# Editing an antibody Fv against thioredoxin

The target is thioredoxin from *Wallemia mellicola*: MTEIVHVKDLEQFKTLVGSSKPTIVKAEAEWCGPCKMIAPIVKKLADATPQVQFISFDVDEASDIAEALSIRSMPTFFLYKSGEKIDQFSGATPPQVQAFVKKAAELVQ

The starting Fv, numbered sequentially within its heavy (H:) and light (L:) chains: VH: QVQLTESGPGLVAPSQSLSITCTVSGFSLTDYIVHWVRQPPGKGLEWLVVISLDDDKYYNSALKSRLSISKDNSKSQVFLKMNSLQTDDTAMYYCAREHAMDYWGQGTTLTVSS VL: DIELTQSPATLSVTPGDSVSLSCRASQSVKKALHWYQQKSHESPRLLIKYASERFSGIPSRFSGSGSGTDFTLSINSVETEDFGMYFCQQSLKFPYTFGGGTKLEIK

Predicted structure:
């Protein structure tokens, strides 16, 4: 069972995405309906993909992270490896998230 | 073009059951949620029920015991059933897409009368 | 359930007037508050989503503001096609709820 780490500050964020393990980041908000609707699907994908790290942050809770990443719509997903942003997309359909997780898993060496 | 279309029986006797269908086009029910909303004549809007992307269901608190919702993704259809109809269930019934409901059907009128 | 109270119930104006419609939530809905217009014999039409984001194709004379419990829909220089009913709706938590509406009518 893979835990999705909820990040609250920029220093913690930088530490986690610095991992050599591919990291998927979900930017979300409590008031974002699509964020809540896709969450169970993200959890299922995280549980099935233990080789990839999953983290999330709430844009209202972690405004410094939201500003640093220039969040303009939600949800937005980012893919990191070794501190480098590899990809991102904004959207909440199951096929989009599944494809993004597959891309992250393909980076595992 | 996103389109939603409701179809239903029009006139139903009290104590009977209602079945209404929302047929959608221009988007997939695997990607977007669809709600049911009703409006009694001359009155406001009342949210009824939704089925989520992973098939969880959420209901109007006062009507939960009488409502059911299902969908068929391959037919692009969402189904509403309401049991034990009374005259105050007379209303226009709409289906609408998303959380901020960006697209609505034209509505179908249900009259419950003996 | 989160109750939405709209005021005033009726607003009588002359074309060209600027108006504000109020929606008050019984508890915070943060920014999950949306505005709809409904003209006679028509389906509702989304105007503003998430408190202040104008939906595609909506004229710039419509604007929204607020967060938490107090929200305002503003119409700058009302036009004749703007008369009708206006509803607010929250999407913070299920069950979703609508306000009772404000009727905008010609004076």

Every structure and outcome here is a computer prediction, with nothing measured in a lab.

## The surfaces facing the target's W31 and M37

What happens with A to T at position L:32 and Y to S at position L:50, both originally against the target's W31?

The variant is predicted to bind much worse, and the model cannot place it reliably. Serine removes a ring that probably supports the tryptophan, though threonine may also crowd it.

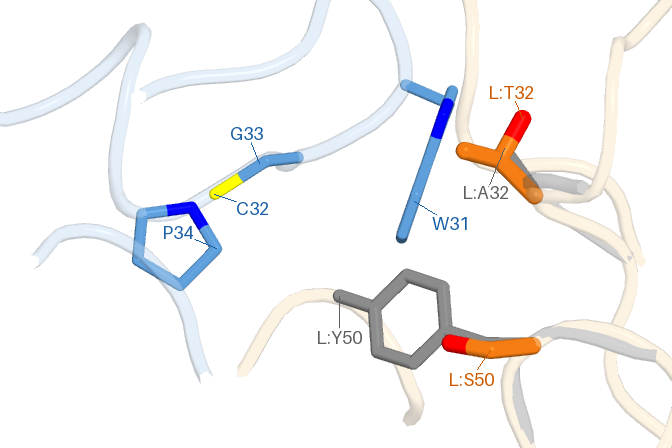
Edits at L:32 and L:50 overlaid on the earlier pose near target W31 and P34, with old side chains gray, new ones orange and target residues blue. These views use one predicted model apiece and draw its polar contacts as dashes; the description keeps to bonds found in a majority of the models.

What about S to Y at position H:52, H to F at position H:99 and A to T at position L:51?

H:S52 touches the target's M37, H:H99 lies against G33, P34 and M37, and L:A51 has no lasting contact. The combination is predicted to bind much better and becomes the working design. H:F99 covers the same patch, while H:Y52 and L:T51 make no lasting contact. Some contacts fade, including H:I33 with M37 and L:A32 with W31. Phenylalanine plausibly suits this nonpolar patch better than histidine, but no edit can take sole credit.

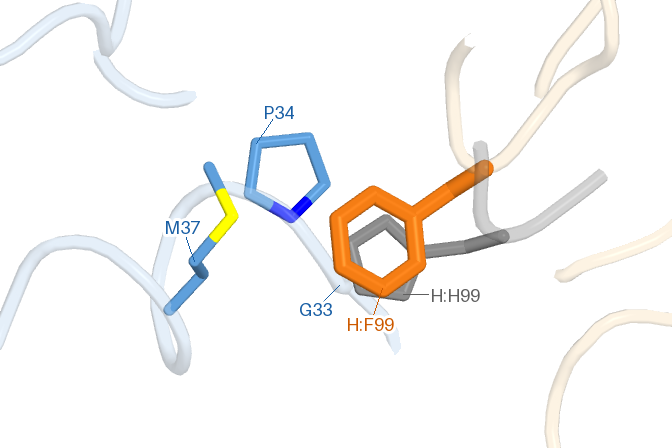
H to F at position H:99, beside target G33, P34 and M37.

How does the working design take D to E at position H:31, L to R at position H:53 and A to S at position L:32?

H:D31 meets the target's T93 and P95, H:L53 meets M37 and P94, and L:A32 only grazes W31. The set is predicted to be very harmful. H:E31 shifts to P94 and P95, H:R53 keeps the leucine's partners and hydrogen-bonds to the backbone of M37, and L:S32 bonds to that of W31. The new bonds may not repay the cost of putting a charge against a nonpolar surface.

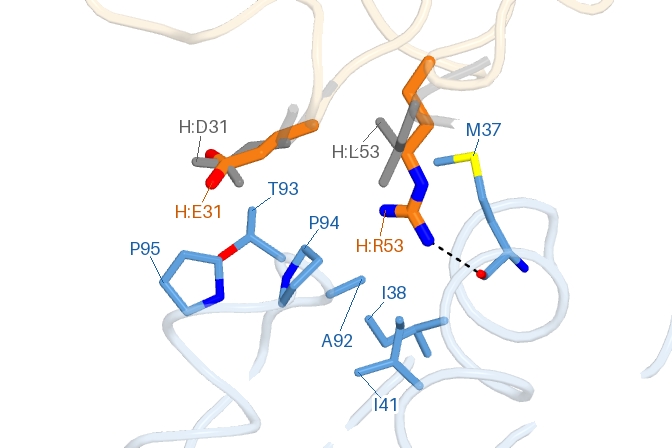
Edits at H:31 and H:53, near target M37, T93, P94 and P95.

What follows from Y to I at position H:32 and Y to V at position L:50, where the tyrosines touch the target's T93 and W31 respectively?

Predicted binding is much worse, with no dependable placement. Short, branched side chains may fail to replace the broad rings.

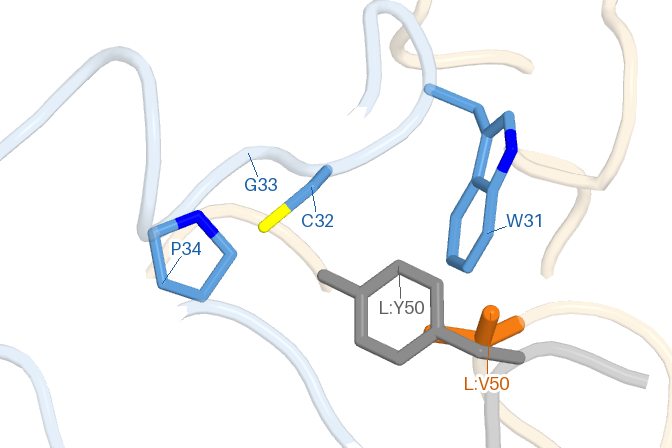
Y to V at position L:50, near target W31 and P34.

How do F to W at position H:99 and L to Q at position L:92 fare?

H:F99 covers the target's G33, P34 and M37, and L:L92 rests against W31. Together the edits are predicted to be very harmful. H:W99 reaches the same patch, but L:Q92 only brushes W31, and H:L53 loses P94. The larger ring may shift the fit, and polar glutamine may be a poorer partner for tryptophan.

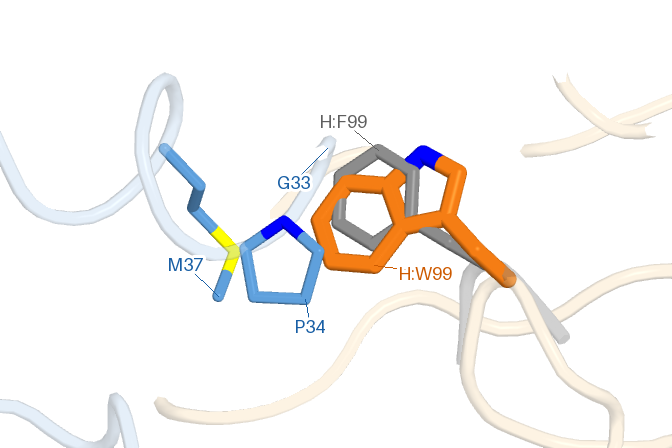
F to W at position H:99, beside target G33, P34 and M37.

## The heavy-chain loops near the target's P94

What comes of D to G at position H:31, L to Y at position H:53 and Y to N at position L:50?

H:D31 touches the target's T93 and P95, H:L53 touches M37 and P94, and L:Y50 touches W31. This variant is predicted to bind much worse, and its placement is uncertain. With both sides of the interface altered, the cause cannot be singled out.

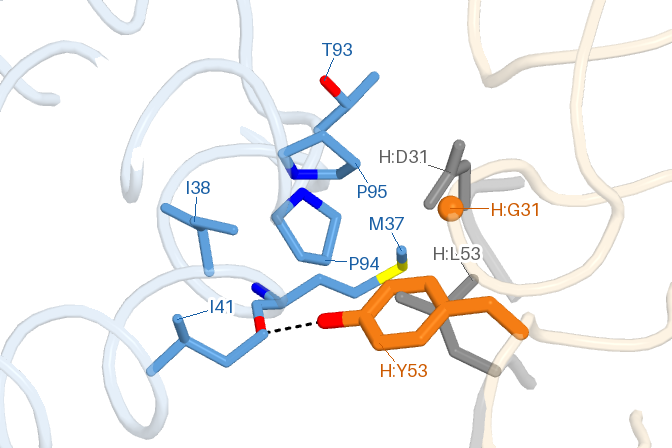
Edits at H:31 and H:53, near target M37, T93, P94 and P95.

And D to I at position H:31 with L to W at position H:53, starting from those same contacts?

The pair is predicted to be very harmful, leaving no trustworthy binding geometry. Both edits add nonpolar surface, but tryptophan may be too bulky for the space beside the target's M37 and P94.

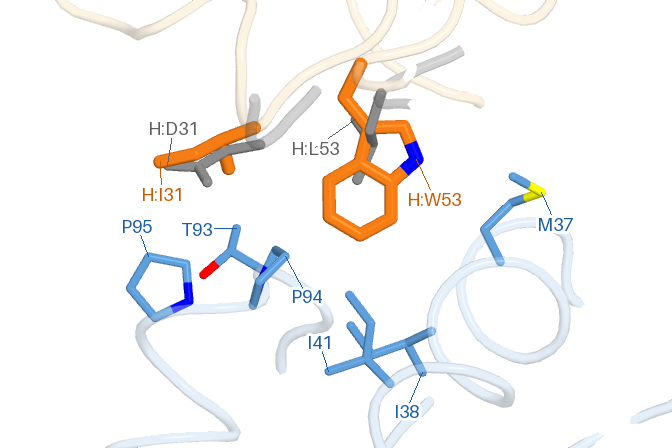
New isoleucine at H:31 and tryptophan at H:53, near target M37, P94 and P95.

What about L to F at position H:53, with T to A at position L:51?

The leucine touches the target's M37 and P94, while the threonine has no lasting contact. Much worse binding is predicted, again without a reliable placement. Every aromatic tried at H:53 appears in a losing variant, suggesting that leucine's shape matters, although restoring L:A51 could also contribute.

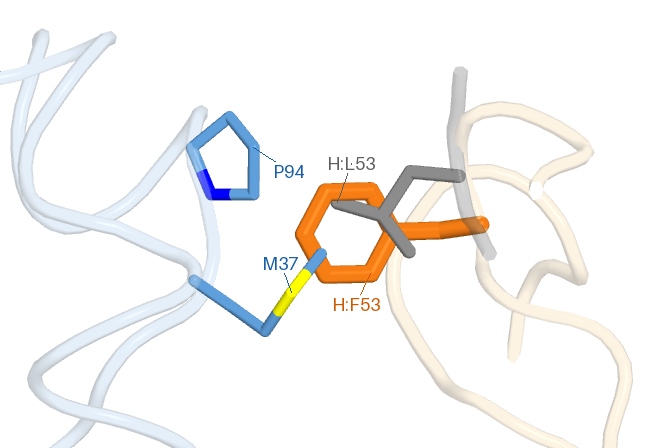
L to F at position H:53, beside target M37 and P94.

## The third loops and their neighbors

What is the effect of E to D at position H:98 and F to Y at position L:94, where neither residue steadily touches the target in the working design?

The pair is predicted to be helpful and joins the working design. Neither new residue makes lasting contact, so the contacts do not explain the gain.

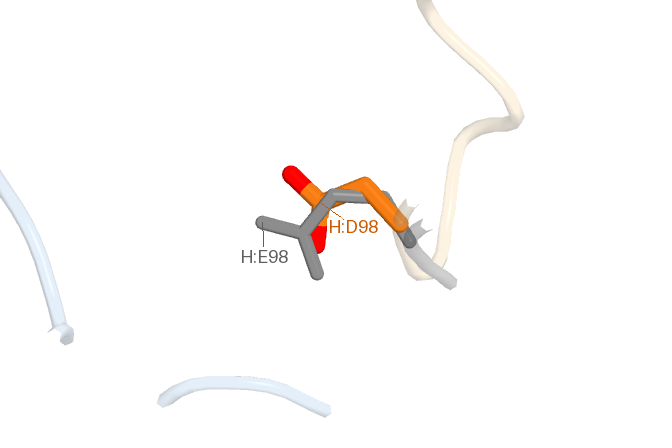
E to D at position H:98, with no target residue close enough to draw.

How about Y to N at position H:32, which touches the target's T93, and L to I at position L:92, which touches W31?

The result is predicted to bind much worse. L:I92 still meets W31, whereas H:N32 loses touch with the target. The missing tyrosine is the more visible explanation, though isoleucine's different branching may count too.

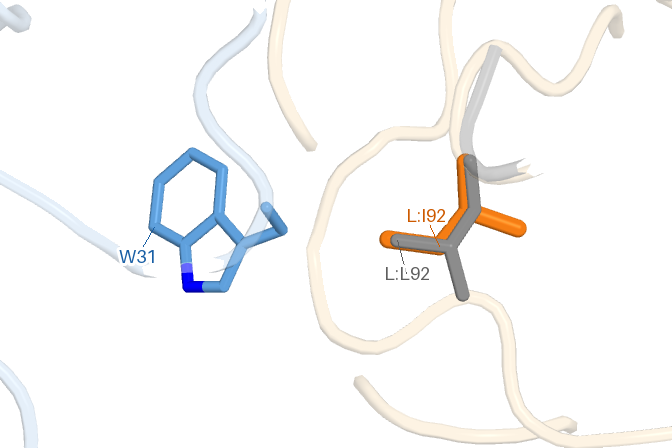
L to I at position L:92, beside target W31.

What happens with F to E at position H:99 and K to E at position L:30?

H:F99 covers the target's G33, P34 and M37, while L:K30 forms a salt bridge with E30 and touches W31. The edits are predicted to be very harmful, and no clear binding geometry emerges. One acid would probably be buried against a nonpolar patch, and the other repelled by the target's E30.

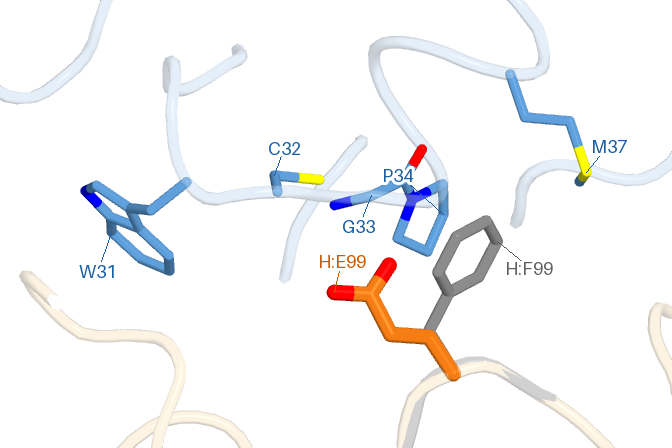
F to E at position H:99, overlaid on the earlier pose near target G33, P34 and M37.

## The first and second loops

What comes of Y to I at position H:32, against the target's T93, and Y to F at position L:50, against W31?

This variant is predicted to bind much worse and cannot be placed with confidence. Since L:F50 keeps the ring, suspicion falls on H:I32, shared with an earlier losing round, but the missing hydroxyl at L:50 may also matter.

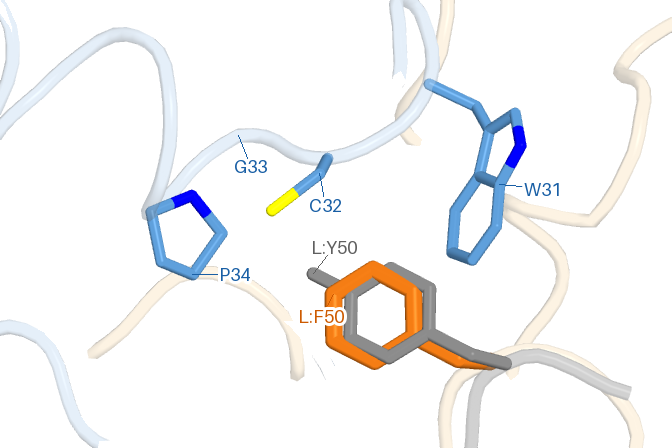
Y to F at position L:50, near target W31 and P34.

What about Y to F at position H:52 and D to K at position H:56, both lacking lasting target contact?

The variant is predicted to bind better and becomes the working design. H:F52 now rests against the target's M37, while H:K56 remains out of steady contact. Removing the hydroxyl may let the ring settle against methionine, though the charge reversal could help indirectly.

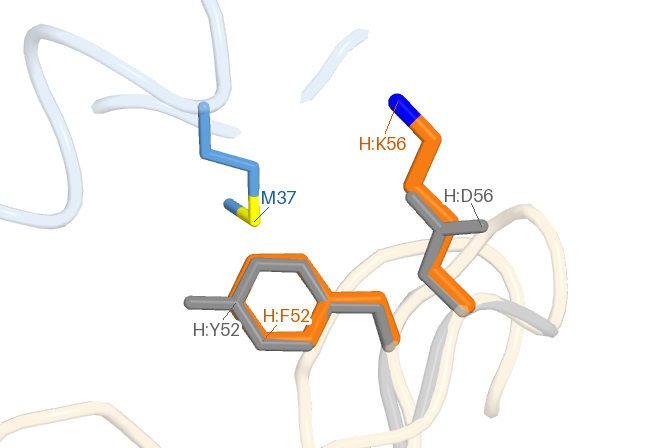
Edits at H:52 and H:56, with target M37.

How do K to F at position L:31 and A to Y at position L:32 fare, where the lysine touches the target's W31 and the alanine only skims it?

They are predicted to be very harmful, and the model finds no dependable placement. The added rings may crowd the space that W31 occupies.

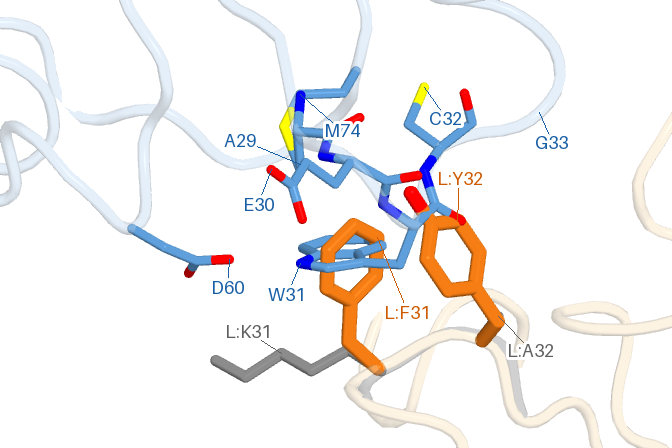
Edits at L:31 and L:32, overlaid on the earlier pose near target E30, W31 and M74.

What follows from K to W at position L:31 and Y to K at position L:50, both bordering the target's W31?

Binding is predicted to be much worse. L:W31 touches the target's W31 and M74, and L:K50 hydrogen-bonds to S73 and the backbone of M74. However, L:K30 loses its salt bridge, L:E53 its contact with S73, and H:D31 its contact with T93. The new interactions seem to come at the expense of the established fit.

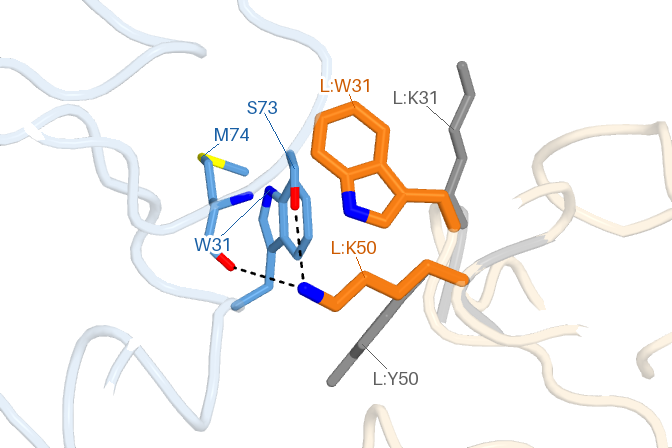
Edits at L:31 and L:50, with the old binder overlaid on the new pose near target W31, S73 and M74.

What about Y to F at position H:32, F to T at position H:99 and E to P at position L:53?

H:Y32 touches the target's T93, H:F99 covers G33, P34 and M37, and L:E53 hydrogen-bonds to S73. The combination is predicted to bind much worse. H:F32 only grazes M37, H:T99 retains just G33, and L:P53 and H:D31 lose their contacts. Gains elsewhere, including a hydrogen bond from L:Y50 to the backbone of G33, apparently cannot compensate.

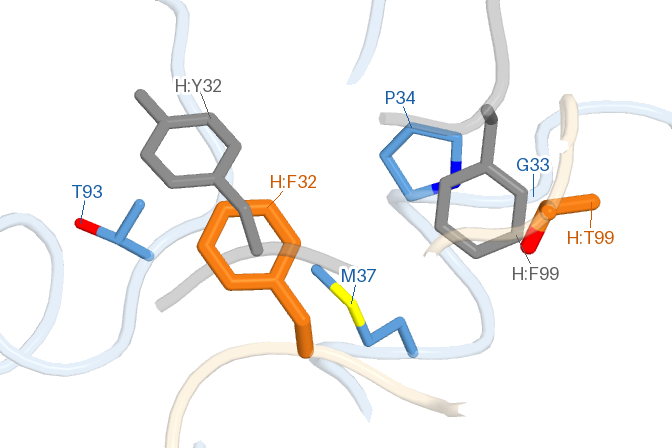
Edits at H:99 and H:32, near target G33, P34, M37 and T93.

## What this target favors

The best design is predicted to bind much better than the start, with a confidently modelled interface: VH: QVQLTESGPGLVAPSQSLSITCTVSGFSLTDYIVHWVRQPPGKGLEWLVVIFLDDKKYYNSALKSRLSISKDNSKSQVFLKMNSLQTDDTAMYYCARDFAMDYWGQGTTLTVSS VL: DIELTQSPATLSVTPGDSVSLSCRASQSVKKALHWYQQKSHESPRLLIKYTSERFSGIPSRFSGSGSGTDFTLSINSVETEDFGMYFCQQSLKYPYTFGGGTKLEIK

It carries F at H:52, K at H:56, D at H:98, F at H:99, T at L:51 and Y at L:94.

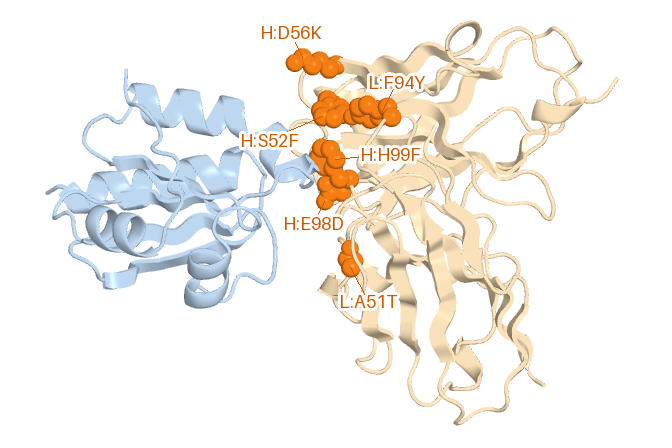
The final complex, with the target pale blue, the binder pale orange and changed side chains as orange spheres.

The predictions favor nonpolar side chains of the right size around the target's M37: phenylalanine at H:99 over G33 and P34, phenylalanine at H:52, and leucine at H:53 reaching P94. H:D31 and H:Y32 hold the edge at T93, with the aspartate also meeting P95.

Around the target's W31, they favor tyrosine at L:50, leucine at L:92, lysines at L:30 and L:31, and a small alanine at L:32. L:K30 pairs with the target's E30, and L:E53 hydrogen-bonds to S73.

They disfavor charge on the nonpolar patch, rings at H:53, extra bulk at L:31 and L:32, and replacing the tyrosines at H:32 and L:50, even where new hydrogen bonds form. Because every round combines edits, these preferences for individual positions remain inferences.